User: The target is a bacterial cupin domain protein.

Target sequence: MNTNVLKDIPYADDKMGKRKVVDTDDILIMQIALKPGQAVPDHNANSNVHLLIIEGTITANLDGTENTLEKGSLTPVAYKTPMQIKNKTDTPATFLVLKTPNPAKMS

Starting nanobody, numbered sequentially: QWQLVESGGGLVQAGGSLRLSCTASGRSDSTYNNGWYRQTAGNEREWVAFIFDYGQPVYADSVKGRFTISRDNAKNTVYLQMNSLKPEDTAVYYCARYVEDLRTGSYEPYWGQGTPVTVSS

The two are predicted to dock like this:
Amino acid sequence: MNTNVLKDIPYADDKMGKRKVVDTDDILIMQIALKPGQAVPDHNANSNVHLLIIEGTITANLDGTENTLEKGSLTPVAYKTPMQIKNKTDTPATFLVLKTPNPAKMS
Amino acid sequence: QWQLVESGGGLVQAGGSLRLSCTASGRSDSTYNNGWYRQTAGNEREWVAFIFDYGQPVYADSVKGRFTISRDNAKNTVYLQMNSLKPEDTAVYYCARYVEDLRTGSYEPYWGQGTPVTVSS
Repeated sequence: MNTNVLKDIPYADDKMGKRKVVDTDDILIMQIALKPGQAVPDHNANSNVHLLIIEGTITANLDGTENTLEKGSLTPVAYKTPMQIKNKTDTPATFLVLKTPNPAKMS
Repeated sequence: QWQLVESGGGLVQAGGSLRLSCTASGRSDSTYNNGWYRQTAGNEREWVAFIFDYGQPVYADSVKGRFTISRDNAKNTVYLQMNSLKPEDTAVYYCARYVEDLRTGSYEPYWGQGTPVTVSS
């Protein structure tokens, strides 16, 4: 199935929006949509992750280091890295979380 | 250089409607990300609505279902239709246009002058 990540972006009202874009053994791709002030629940990376910013700007604290990630950035996050991700700006943001391999295949 | 001019504000009773306009001077072949913001005295500017250059609108929870952002590219104008107005919607409303700074790749907001809206109970 072909998904256009610039269409019908899944913003939600009181929590982060998300949708699954690709779900295979080799890769899980999630799209996250954050209105201003919204955050991803704190967690450790459950696979080897890349964050690709599609629109807007997000703040990602990766293992205690704060990063401002702008449109077009692609950031690696190693398995088990603690992550705090928030949209601290006043514009909506969306990004892809590319997980290789699919977390269901991590042991 | 272009400028943004808001209009359409005023005094309205609760339950009423207003349509705000934000017109950019000059013509452009480009479509931009646009936003509406509002501000009360002593407070930070609050995001209200946003429309992506590809047309998807996004709304703050407090206005969803009541406000509609739209764009007319032929008129270089962005609108905010405000229905079912409440006293807490009283604010100065600002539009913003986000333009890529070619030196940095960052998007910089350009602001209008603001249009005041008062909603009486």

Reply: All structures and changes in binding described here are computed predictions, unconfirmed by measurement.

User: The first trial is Y59M, in the binder's CDR2. What happens?

Reply: The starting design has no reliable placement on the target, so Tyr59's contacts are unknown. Predicted binding is about the same with methionine. The variant cannot be placed with confidence either, and the start remains the incumbent.

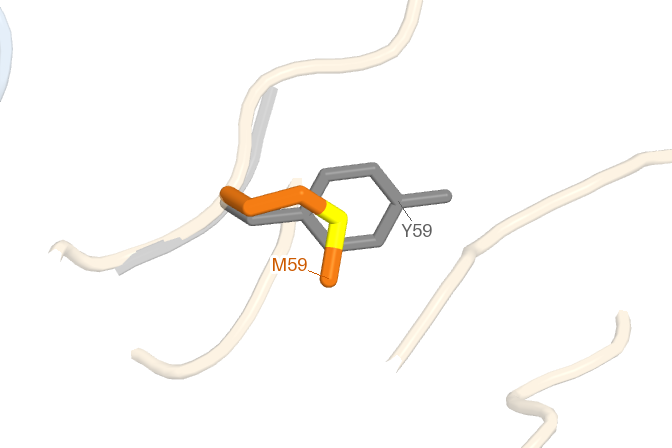
Y59M, with the old side chain gray and the new one orange; target residues, blue in close-ups, are too distant to be drawn here. In every panel, a dashed line is a polar contact in that particular model; a bond that most other predictions lack is treated as absent in the text.

User: What about Y59S at the same position?

Reply: Trading the aromatic ring for a small polar side chain is predicted to weaken binding. The complex stays unresolved, so no contact explains the loss. Tyr59 is kept.

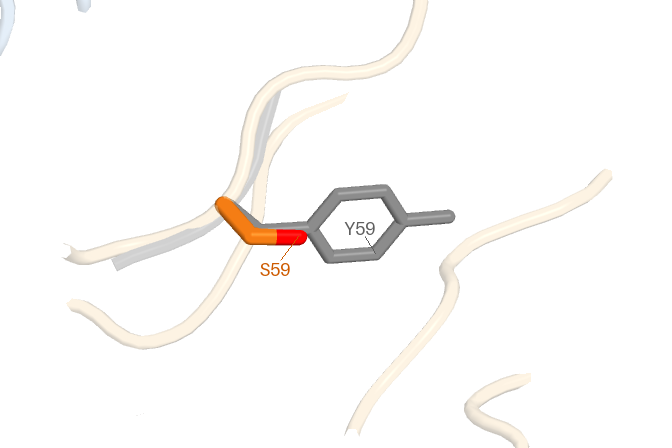
Y59S, with no target residue near enough to draw.

User: How does Y54V, also in CDR2, fare?

Reply: Tyr54 likewise has no assignable partners in the starting design. The valine variant is predicted to bind more weakly and is set aside. Losing a broad aromatic surface may matter, though without a dependable pose that is conjecture.

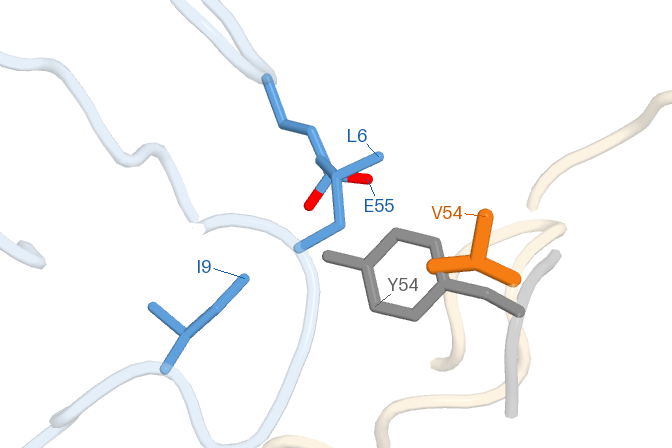
Y54V beside target residues Leu6, Ile9 and Glu55.

User: And V58F, further along that loop?

Reply: What Val58 touches is uncertain at this stage. Phenylalanine is predicted to weaken binding, so valine stays. The ring may be too bulky, but the modelled complex is too doubtful to show a clash.

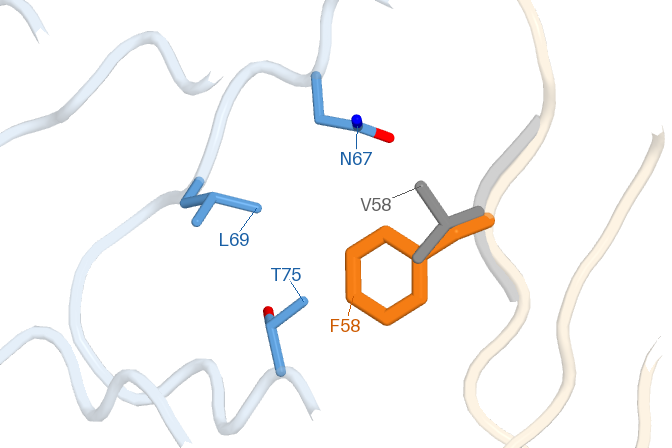
V58F with target Asn67, Leu69 and Thr75, the old binder laid onto the new pose.

User: What does F50I do?

Reply: It replaces a CDR2 ring, whose contacts are also undetermined, with a branched aliphatic group. This variant is predicted to bind more weakly and still lacks a clear pose. Hydrophobicity alone may not be enough here, and Phe50 is retained.

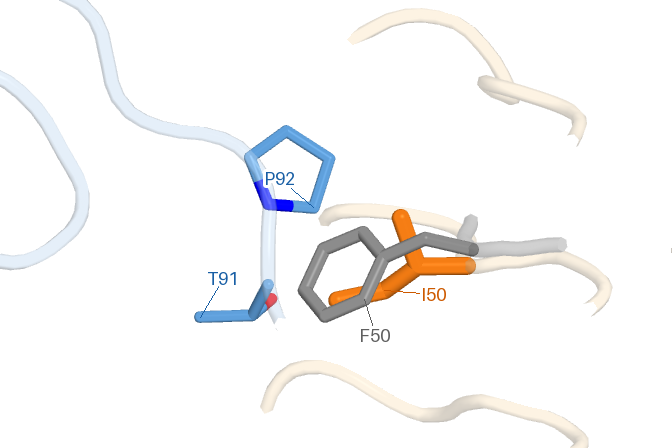
F50I near target Thr91 and Pro92.

User: Moving to CDR3, what about Y107R?

Reply: Tyr107 has no established contacts in the incumbent. With arginine, the design is predicted to bind far more tightly and becomes the new incumbent. It now has a credible pose, yet Arg107's only notable neighbour is the target's Lys71, another positive charge. That pairing should be unfavorable, so it does not explain the gain.

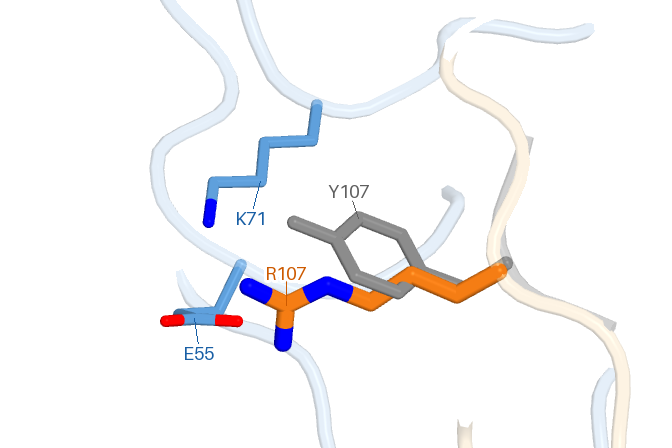
Y107R with target Glu55 and Lys71.

User: With Y107R carried forward, how does V58I do?

Reply: In the incumbent, Val58 nestles against the target's Tyr11, Lys35 and Pro92. Isoleucine is predicted to weaken binding sharply, and the pose becomes unreliable. It adds just one methylene group, which suggests a site with very little spare room.

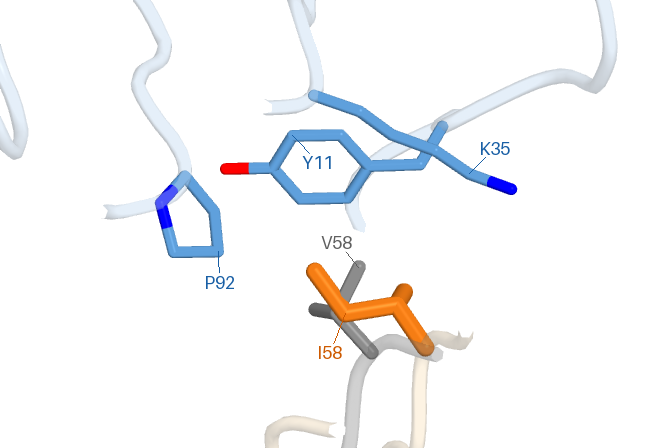
V58I among target Tyr11, Lys35 and Pro92.

User: What happens with Q56R?

Reply: Gln56, in CDR2, lies against target loop residues Asp8 and Ile9 and hydrogen-bonds to the latter's backbone. The arginine variant is predicted to bind much more weakly, with no trustworthy placement. A positive charge near an aspartate might look attractive, but glutamine's shorter, neutral amide probably fits that backbone better.

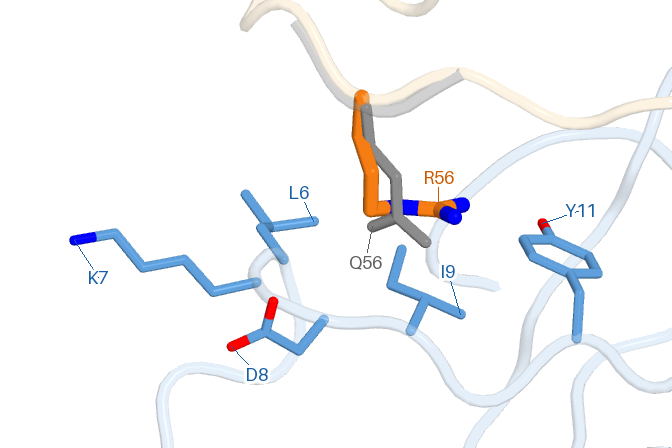
Q56R laid onto the earlier design's pose, with target Leu6, Lys7, Asp8, Ile9 and Tyr11.

User: And R103V, in CDR3?

Reply: Arg103 makes no lasting contact with the target. The mutation is predicted to weaken binding greatly, and the binder loses its defined position. Direct contacts do not account for this; an effect on loop shape or overall charge is possible.

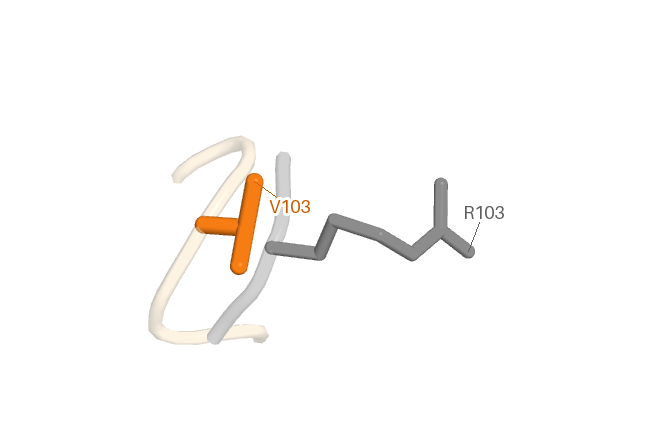
R103V, with no target residue within drawing range.

User: What does R107H do?

Reply: Arg107 sits near the like charge of target Lys71. With histidine, the design is predicted to bind far more weakly and can no longer be placed reliably. Simple charge repulsion would suggest the opposite, so the preference for arginine over both histidine and tyrosine remains unexplained.

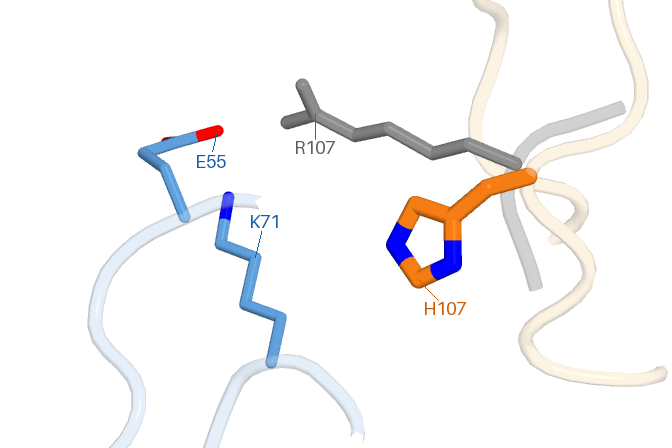
R107H with target Glu55 and Lys71.

User: Back in CDR2, how about V58M?

Reply: This replaces the valine resting on target Tyr11, Lys35 and Pro92 with a longer, flexible chain. Methionine is predicted to weaken binding severely, leaving no dependable pose. Flexibility apparently does not make up for the extra length.

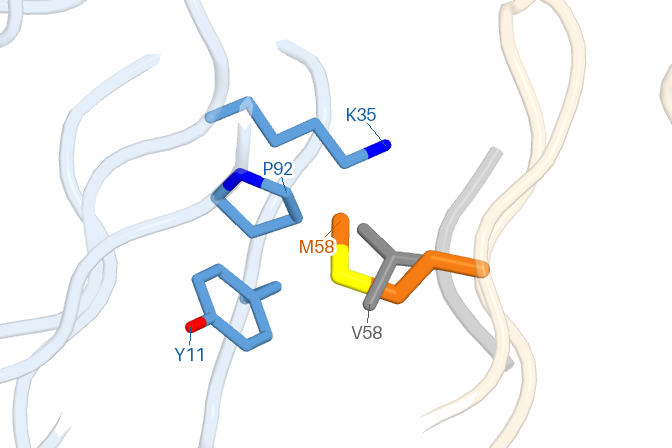
V58M beside target Tyr11, Lys35 and Pro92.

User: What is the result for S106G?

Reply: Ser106, in CDR3, has no consistent partner on the target. The glycine variant is predicted to bind more weakly, so serine stays. Glycine has no partner either, leaving the contacts uninformative, though it may make the loop too mobile.

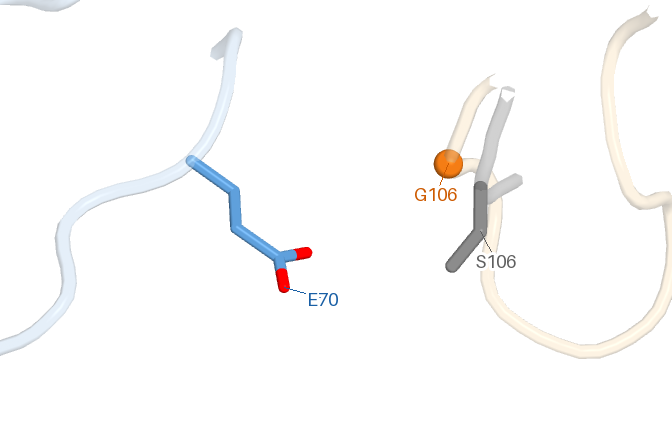
S106G near target Glu70.

User: And V58R?

Reply: Here a long, charged side chain takes valine's place against target Tyr11, Lys35 and Pro92. It is predicted to weaken binding drastically, and the pose is again uncertain. Repulsion from that lysine could contribute, but excess size is the simpler inference, since every replacement tried here is larger than valine and fares worse.

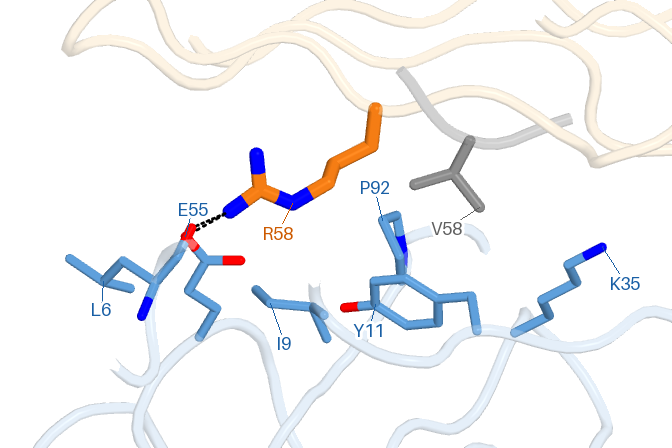
V58R with target Leu6, Ile9, Tyr11, Lys35, Glu55 and Pro92.

User: How does Y98P compare with the incumbent?

Reply: Tyr98, early in CDR3, leans on the target's Thr91. With proline, the nanobody is predicted to bind more weakly. Pro98 only grazes that threonine, and the binder's Arg107 is no longer close to target Lys71. Reduced packing and a constrained backbone are plausible causes. The incumbent still carries only Y107R.

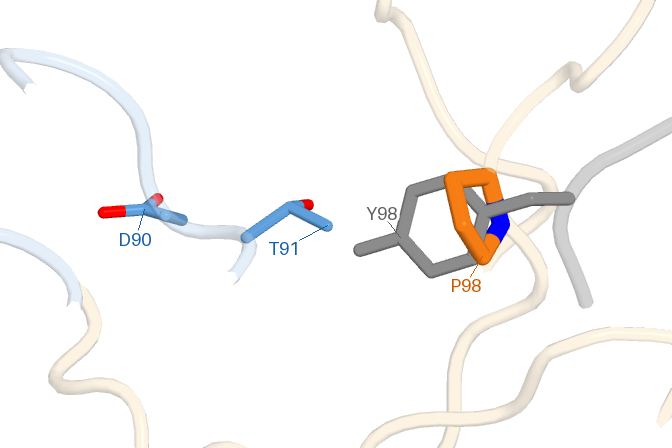
Y98P beside target Asp90 and Thr91.

User: What about D53H, in CDR2?

Reply: Asp53 lies near Glu55 on a target strand, putting two negative charges together. Histidine is predicted to strengthen binding, and D53H joins the incumbent. His53 has no steady contact of its own, but the neighbouring Tyr54 now packs against target Glu55 and hydrogen-bonds to it. The binder's Arg107 also ceases to sit near target Lys71. Relieving the repulsion between the acids probably lets CDR2 settle closer.

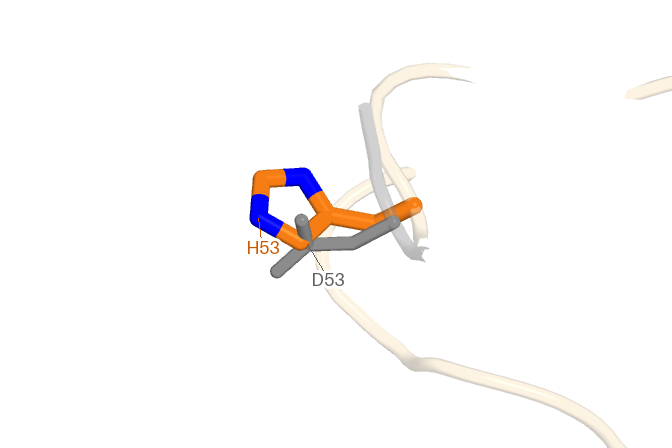
D53H, with no target residue close enough to show.

User: On that background, what does Y54F do?

Reply: Tyr54 touches the target's Leu6, Ile9 and Glu55, with a hydrogen bond to the glutamate. Without the hydroxyl, the design is predicted to bind more tightly, making it the incumbent. Phe54 keeps the same packing partners, while the binder's His53 now hydrogen-bonds to target Glu55. In addition, binder Phe52 gains packing against target Pro92, and binder Gln56 gains a hydrogen bond to the backbone of target Asp8. The ring seems to be what matters, consistent with the loss on Y54V, and dropping the hydroxyl may let the whole loop seat better.

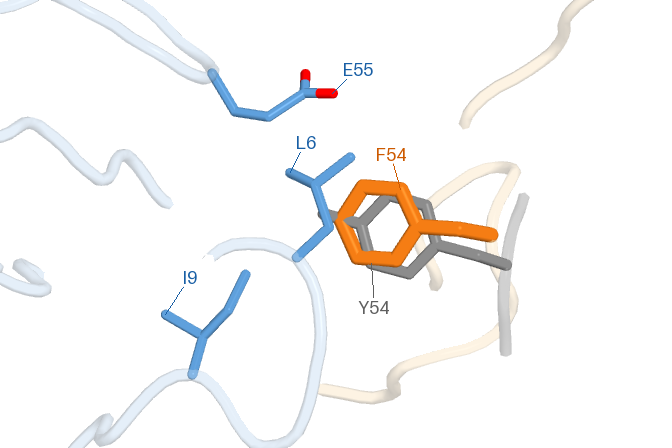
Y54F among target Leu6, Ile9 and Glu55.

User: How does D101Y, in CDR3, turn out?

Reply: Asp101 has no persistent contact with the target. Tyrosine leaves predicted binding essentially unchanged and is not carried forward. It finds no steady partner either, and a new contact between the binder's Lys64 and target Asp13 brings no evident benefit.

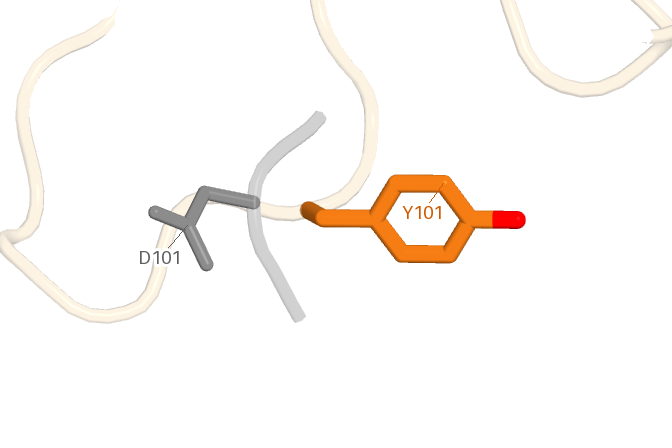
D101Y, with no target residue near enough to appear.

User: Which design ranks highest overall?

Reply: The one combining D53H, Y54F and Y107R, which is predicted to bind far more tightly than the start and has a confidently modelled interface.

Its sequence: QWQLVESGGGLVQAGGSLRLSCTASGRSDSTYNNGWYRQTAGNEREWVAFIFHFGQPVYADSVKGRFTISRDNAKNTVYLQMNSLKPEDTAVYYCARYVEDLRTGSREPYWGQGTPVTVSS

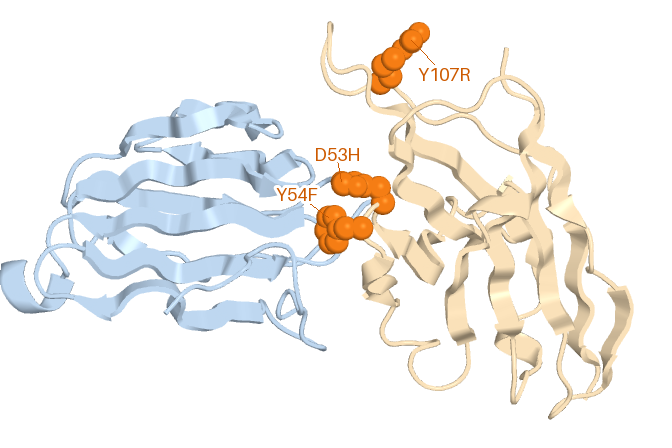
The whole final complex, with the target pale blue, the binder pale orange and the side chains changed by D53H, Y54F and Y107R as orange spheres.

User: What does this target want from a binder?

Reply: The predictions favor an interface centred on CDR2, mostly facing target loops. Aromatic rings supply much of the packing: Phe50 against target Thr91 and Pro92, Phe52 against target Tyr11, Glu55 and Pro92, and Phe54 against target Leu6, Ile9 and Glu55. Binder position 53 suits a hydrogen-bond partner for that glutamate, position 56 an amide that reaches the target backbone, and position 58 a compact valine. The binder's Tyr59 bonds through its backbone to target Lys35.

In CDR3, Tyr98 rests on target Thr91, and Glu100 forms a salt bridge with target Lys71. From the framework, Tyr37 engages target Asp90 and Trp47 covers target Lys35 and Pro36, while Asp61 and Lys64 form salt bridges with target Lys35 and Asp13, respectively. No trial tests these framework residues, Phe52 or Glu100.

The predictions also favor arginine at binder positions 103 and 107, for reasons the contacts do not reveal. They argue against an acid at 53, anything larger than valine at 58, arginine at 56, serine at 59, glycine at 106, and losing the aromatic rings at 50, 54 or 98.